# Designing a minibinder against a Microcella peptidoglycan-binding domain-containing protein

Target sequence: MAKIDDDDAAKQARSDAARKAGIQARNEKAFEEAKAARAEKAEAEEKTEAAAEKKEASDSVKPITPLVIDGEWGKRTTEVLQKALRVEIDGVFGPATTKALQKKLGVTADGVFGPQSKKALQKHLGVDVDGDVGPKTVTALQKRLNAGTL

Starting binder, 84 residues: SRDERRMLRLLRRAQRAMERNDPRRARRALRLIRRLARQAPAERENLIAAANMVQDFVDAMEEGNEDLASQATQNIIRFVNILQ

Predicted complex (target, then binder):
Amino acid sequence: MAKIDDDDAAKQARSDAARKAGIQARNEKAFEEAKAARAEKAEAEEKTEAAAEKKEASDSVKPITPLVIDGEWGKRTTEVLQKALRVEIDGVFGPATTKALQKKLGVTADGVFGPQSKKALQKHLGVDVDGDVGPKTVTALQKRLNAGTL
Amino acid sequence: SRDERRMLRLLRRAQRAMERNDPRRARRALRLIRRLARQAPAERENLIAAANMVQDFVDAMEEGNEDLASQATQNIIRFVNILQ
Repeated sequence: MAKIDDDDAAKQARSDAARKAGIQARNEKAFEEAKAARAEKAEAEEKTEAAAEKKEASDSVKPITPLVIDGEWGKRTTEVLQKALRVEIDGVFGPATTKALQKKLGVTADGVFGPQSKKALQKHLGVDVDGDVGPKTVTALQKRLNAGTL
Repeated sequence: SRDERRMLRLLRRAQRAMERNDPRRARRALRLIRRLARQAPAERENLIAAANMVQDFVDAMEEGNEDLASQATQNIIRFVNILQ
């Protein structure tokens, strides 16, 4: 087994540290680019939803029926949430809808419905703040949406 | 989108393999990630970034470098969280 003298070991340690740092810098760039792209997509969807809302208001559309209080976050729950948030009503809980909800809840509006946003929603609804958006949380959300008190 | 959902399923698969220190499953996920990157232009940059993280894990495991393997695993976890 070849022995490495002290100078070679020090060079290898610096090389290993540089490798680790370079990998992390590359990945940090990828993280920032992904966040930026998601925010840009959310902003573009917000503009499209505003334009569609104006066109939808000029067109005859079906009336929105009240939510069934079933504790399931489905398409119709998302549609009523979108109406309450004044974003495009497409039934898709995407970045623009998430960003609008985050703004309502007073947390960072990054378009990612993560643990902090889930806990903020639970606090807003007055249910257990456990970060798990389960049937009890969704039931409370649906009741608030039907009441117009989101 | 369909391609976004496909991407997330593959990245979660890679994440699980990496968390379990299973380079064979990680390599399999890596091949699928690279295939999808060729097929899905809208997700290509994210798929390439994820492929780099999985490749780093595979390389670290082959070298027996636990620190670099852990770094790669933490990076994929963070990346999936950003994308979902």

The starting binder lays its third and fourth helices against a long target helix. Binder D56, E63, D67 and R78 form salt bridges with target R26, R19, K20 and E28, respectively, while binder M53, F79 and I82 gather around target F31. All structures and changes in binding described here are computational predictions, unconfirmed by measurement. Each variant is made from, and compared with, the best design so far, called the working design.

1. With D56E and R78S, the variant ranks far worse and is set aside. In the starting binder, D56 on helix 3 touches target I23 and pairs with R26, while R78 on helix 4 pairs with target E28 and rests on F31. Glutamate keeps the charge but lengthens the reach, and serine gives up both charge and length. No reliable pose emerges to show which matters.

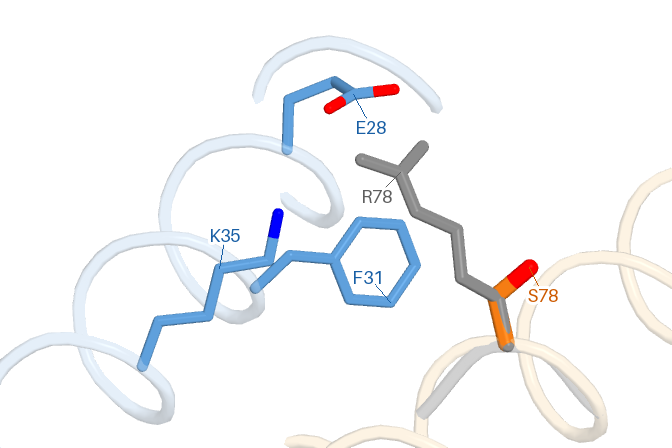
R78S laid onto the earlier pose near target E28, F31 and K35, with the old side chain gray, the new one orange and target residues blue. Here and below, any dashes link polar atoms that lie close in one sampled model; the text follows the consensus of the predictions, so the two can differ.

2. D67E and N81E, both on helix 4, leave the ranking essentially unchanged, and neither is kept. The longer E67 preserves the salt bridge to target K20 and also packs against it. N81 only grazes target V112, and E81 finds no lasting partner, so little is gained or lost.

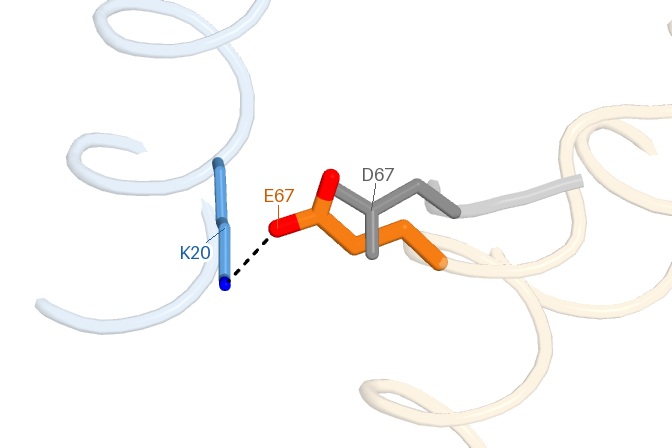
D67E beside target K20.

3. R78L with L83F gives a poorer predicted binder and is dropped. Leucine still touches target F31 but cannot pair with E28. Near the binder's C-terminus, F83 meets target A34, whereas L83 made a backbone hydrogen bond to R38. The pose shifts, and binder N75 loses its hydrogen bond to target Q24. The new nonpolar contacts apparently do not repay the polar losses.

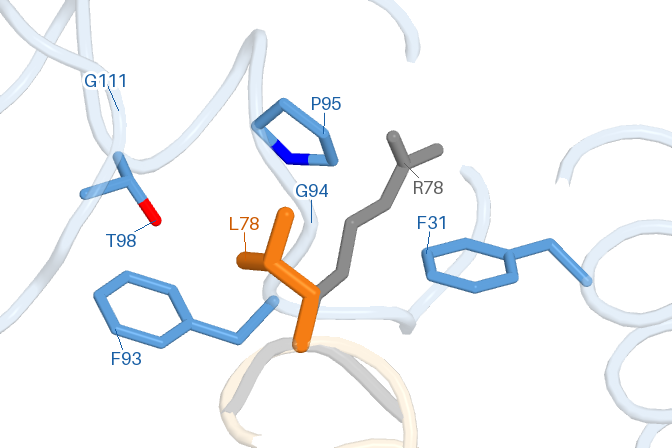
R78L, with the old binder laid onto the new pose, near target F31, F93, G94 and P95.

4. Replacing two acids on helix 3, D56N and E63M, ranks far lower, and the starting design stays. No dependable pose is found. Neither new side chain can form the original salt bridges to target R26 and R19, so losing both together may be too costly.

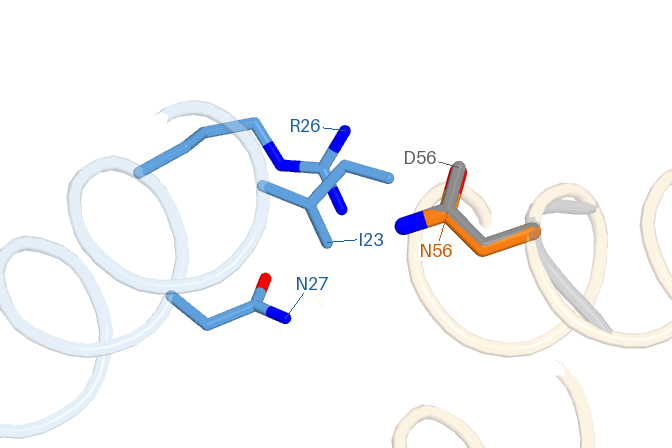
D56N laid onto the earlier pose beside target I23, R26 and N27.

5. The D56W and N75T variant ranks much worse and is discarded. Tryptophan puts a large ring where a small acid met target R26. On helix 4, threonine replaces an amide that hydrogen-bonded to target Q24 and touched N27 and F31. Crowding or lost polar contacts could be responsible, but the pose is too uncertain to tell.

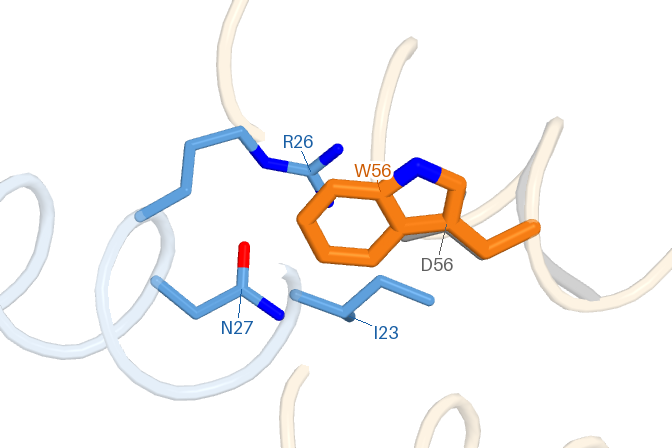
D56W laid onto the earlier pose beside target I23, R26 and N27.

6. E63M and D67L together make a far poorer predicted binder, with no trustworthy pose, and are rejected. Greasy side chains replace the acids facing target R19 and K20, plausibly leaving this basic patch without partners. E63M also appears in variant 4, but it is never tested alone.

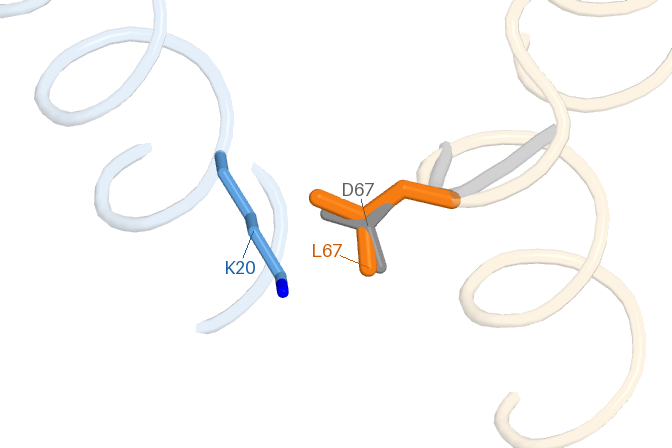
D67L laid onto the earlier pose beside target K20.

7. With E19L and N75D, the modelled interface improves, and this becomes the working design. On helix 1, E19 had no stable target contact, whereas L19 packs against target V133 and the two backbones hydrogen-bond. D75 hydrogen-bonds to target N27 instead of Q24 and stays against F31. The pose shifts: binder Q71 loses bonds to target K20 and Q24, but binder Q15 bonds to the backbone of target W73, and binder R16 pairs with target E72. Engaging the target's loops probably explains the gain, though either replacement could drive it.

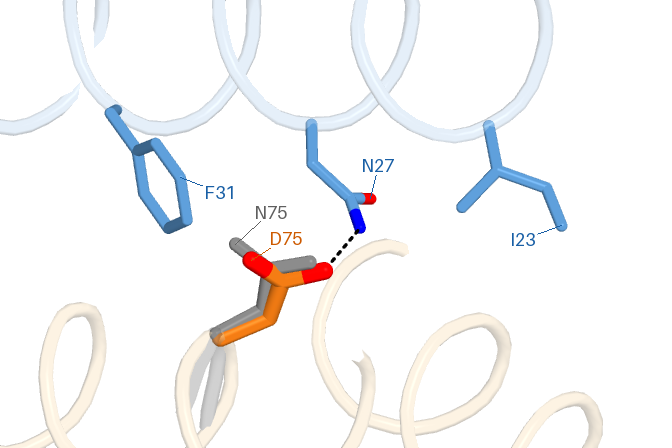
N75D, with the old binder laid onto the new pose, beside target I23, N27 and F31.

8. N52D with N81Q ranks higher, and both are carried forward. In the shifted pose, N81 already hydrogen-bonds to target T78 and the F93 backbone. The longer glutamine keeps these bonds and adds others with target W73 and K75, and an amide suits this site because it both donates and accepts hydrogen bonds. On helix 3, D52 packs against target R26 as asparagine did, now with a complementary charge. Both may contribute.

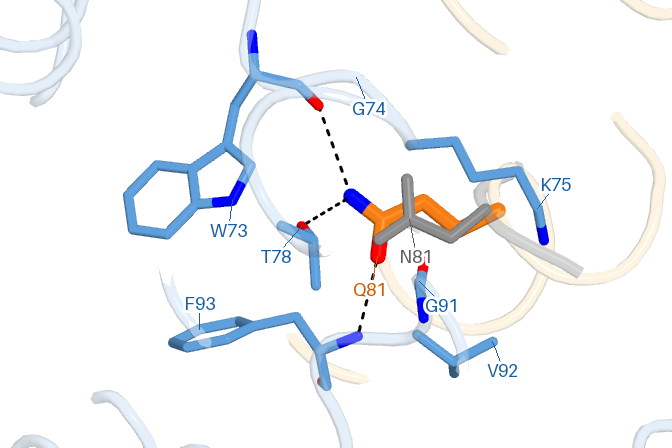
N81Q among target W73, G74, K75, T78, G91, V92 and F93.

9. R16H and N21L make the modelled interface deteriorate sharply and are not adopted. Histidine on helix 1 still touches target E72 but loses the salt bridge. In the following loop, N21 hydrogen-bonded to target D132 and the G131 backbone, which a leucine side chain cannot do. This edge of the site seems to need polar partners.

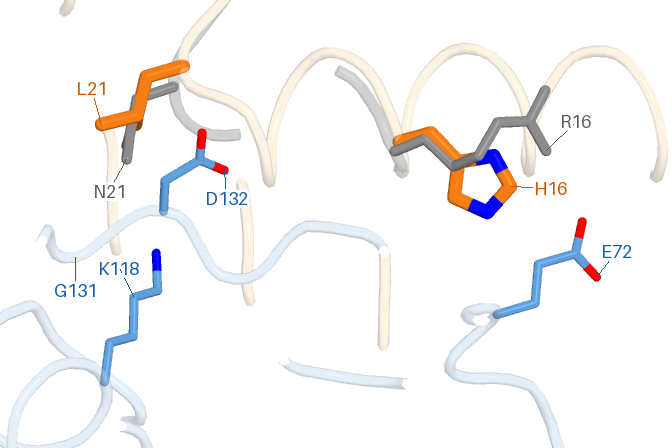
R16H and N21L near target E72, K118, G131 and D132.

10. The D52Y and D56Q variant ranks about level, so the working design stands. Tyrosine spreads across target R26 and N27, while glutamine keeps the contact with target I23 but loses the salt bridge to R26. That bridge is therefore dispensable here, perhaps because the ring compensates or the loop contacts now share the load.

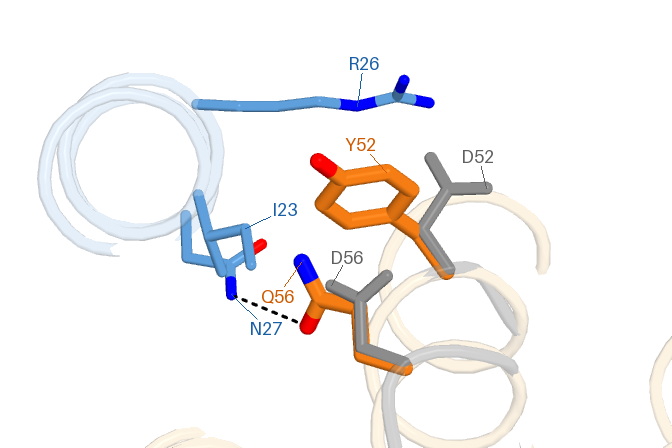
D52Y and D56Q beside target I23, R26 and N27.

11. L19G with D52A ranks far worse and is abandoned. Glycine retains the backbone hydrogen bond to target V133 but has no side chain to pack there, and it tends to destabilize helices. Alanine hardly reaches target R26. The loss of packing at both sites is a likely cause.

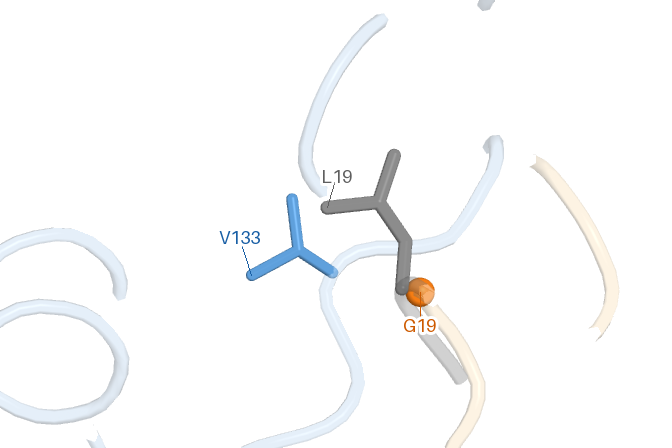
L19G beside target V133.

12. For R20T and D67M, the ranking holds steady, and neither is retained. At the end of helix 1, position 20 trades contact with target G134 for D132. M67 gives up the salt bridge to target K20 and lies against V112. In this pose, position 67 evidently need not be acidic.

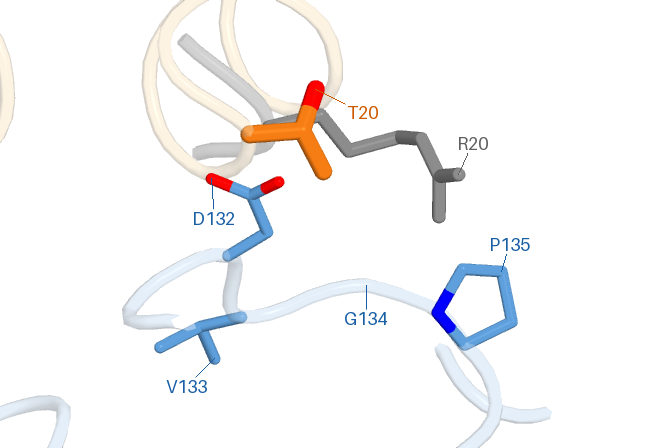
R20T near target D132, V133, G134 and P135.

13. L68W and Q81R yield a much poorer predicted binder and are dropped. On helix 4, tryptophan extends leucine's contact with target R19 and K20 to D16 and I23. R81, however, loses the whole glutamine network and only brushes target R38. The pose shifts, breaking bonds from helix 1 to target E72, W73 and V133. Either larger side chain could be displacing the binder.

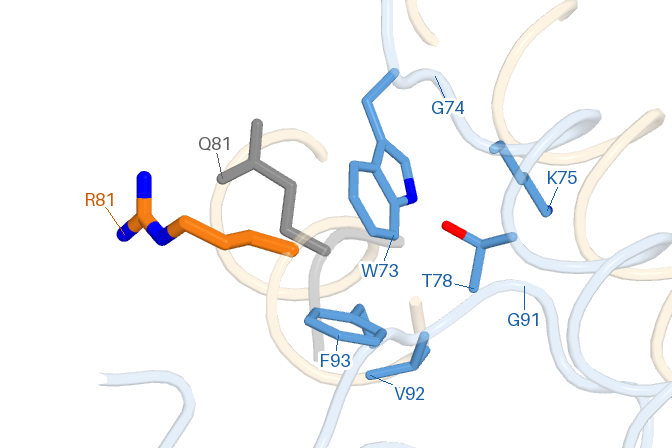
Q81R with target W73, G74, K75, T78, G91, V92 and F93.

14. Combining D67E and Q71L ranks better and gives the next working design. E67 leaves target K20 to rest on P115. Leucine at 71 on helix 4 also leaves K20, packing against target Q24 and V112, a suitable nonpolar partner. Nearby, binder S70 gains contact with target G114 and a hydrogen bond to K118. A closer fit along this loop may explain the gain. D67E made little difference in variant 2, but that pose differed, so leucine cannot take sole credit.

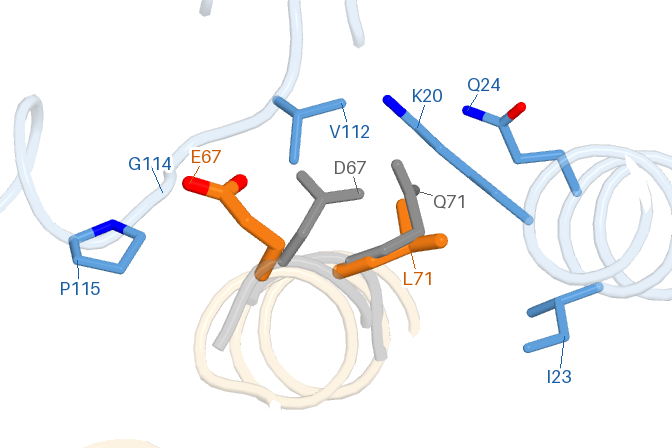
Q71L and D67E near target K20, Q24, V112, G114 and P115.

15. With N21W and R78K, the variant ranks far lower and is set aside. Tryptophan exchanges the hydrogen bonds to target G131 and D132 for packing on P115 and K118. Lysine keeps the salt bridge to target E28 and contact with F31 and V92, but loses G94 and P95. As in variant 9, nonpolar contact seems a poor substitute for the N21 bonds, although lysine may share the blame.

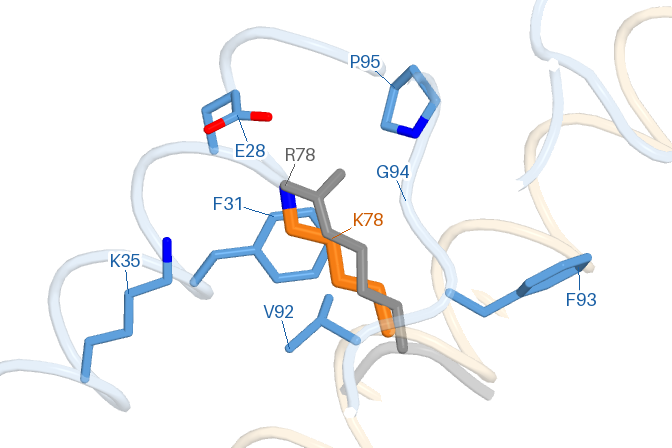
R78K among target E28, F31, K35, V92, G94 and P95.

16. D52N and Q81N, which reverse variant 8, rank worse and are not kept. N52 still touches target R26 but carries no charge. The shorter N81 holds target K75, T78 and F93 yet loses the backbone bonds to W73 and G74. This supports the earlier pair without separating its members.

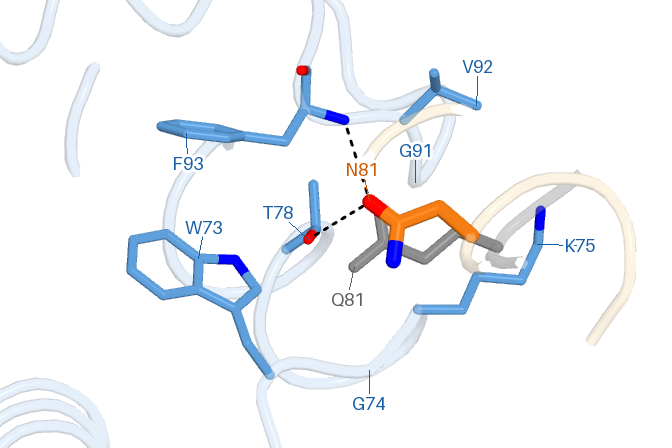
Q81N among target W73, G74, K75, T78, G91, V92 and F93.

17. Under R78A and L83Y the modelled interface deteriorates greatly, and the working design remains. Alanine loses the salt bridge to target E28 and nearly all the packing that arginine made from F31 across to P95. Tyrosine gains contact with target A34 and R38, apparently too little to compensate.

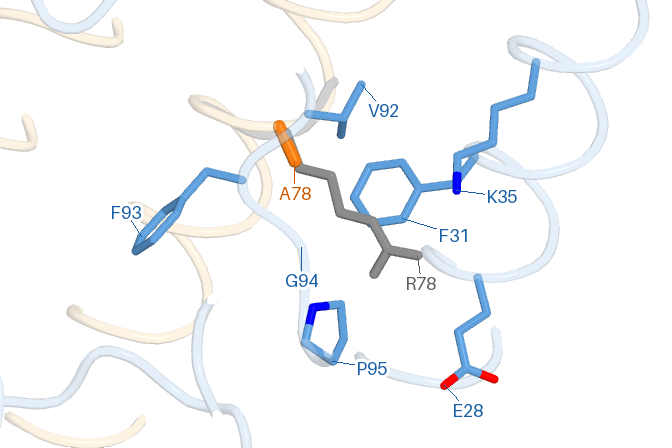
R78A among target E28, F31, K35, V92, G94 and P95.

The best design overall is variant 14, carrying E19L, N52D, D67E, Q71L, N75D and N81Q. It ranks far better than the start, and its interface is predicted with confidence.

Final sequence: SRDERRMLRLLRRAQRAMLRNDPRRARRALRLIRRLARQAPAERENLIAAADMVQDFVDAMEEGNEELASLATQDIIRFVQILQ

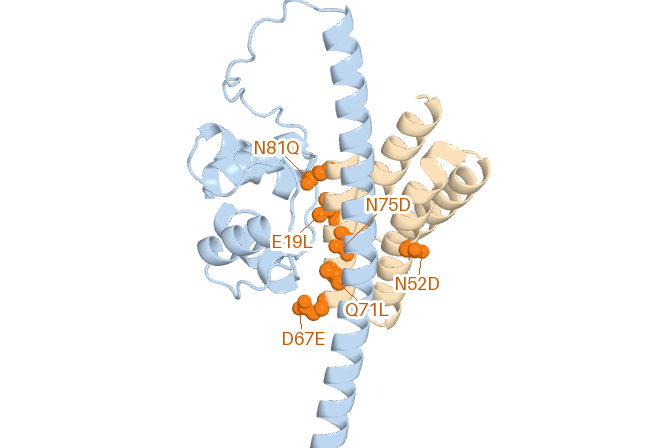
The final complex, with the target pale blue, the binder pale orange and side chains that differ from the start as orange spheres.

The predictions favor a binder that holds both the long target helix and the nearby loops, though paired replacements make each preference an inference. Along the helix, they favor nonpolar M53, F79 and I82 around target F31, D75 bonding to target N27, and an acid at 63 facing target R19. Aspartates at 52 and 56 suit target R26, although tyrosine with glutamine does about as well. Arginine at 78 spans helix and loop, and every variant replacing it ranks lower.

At the loops, the predictions favor leucines at 19 and 71 against target V133 and V112, arginine at 16 for target E72, and asparagine at 21 for target G131 and D132. Glutamines at 74 and 81 supply hydrogen bonds to the target backbone. Positions 20 and 67 appear more tolerant. The changes to avoid are stripping the acids at 63 and 67 together, making 21 hydrophobic, removing side-chain bulk at 19 and 52 together, shortening 78, and enlarging both 68 and 81.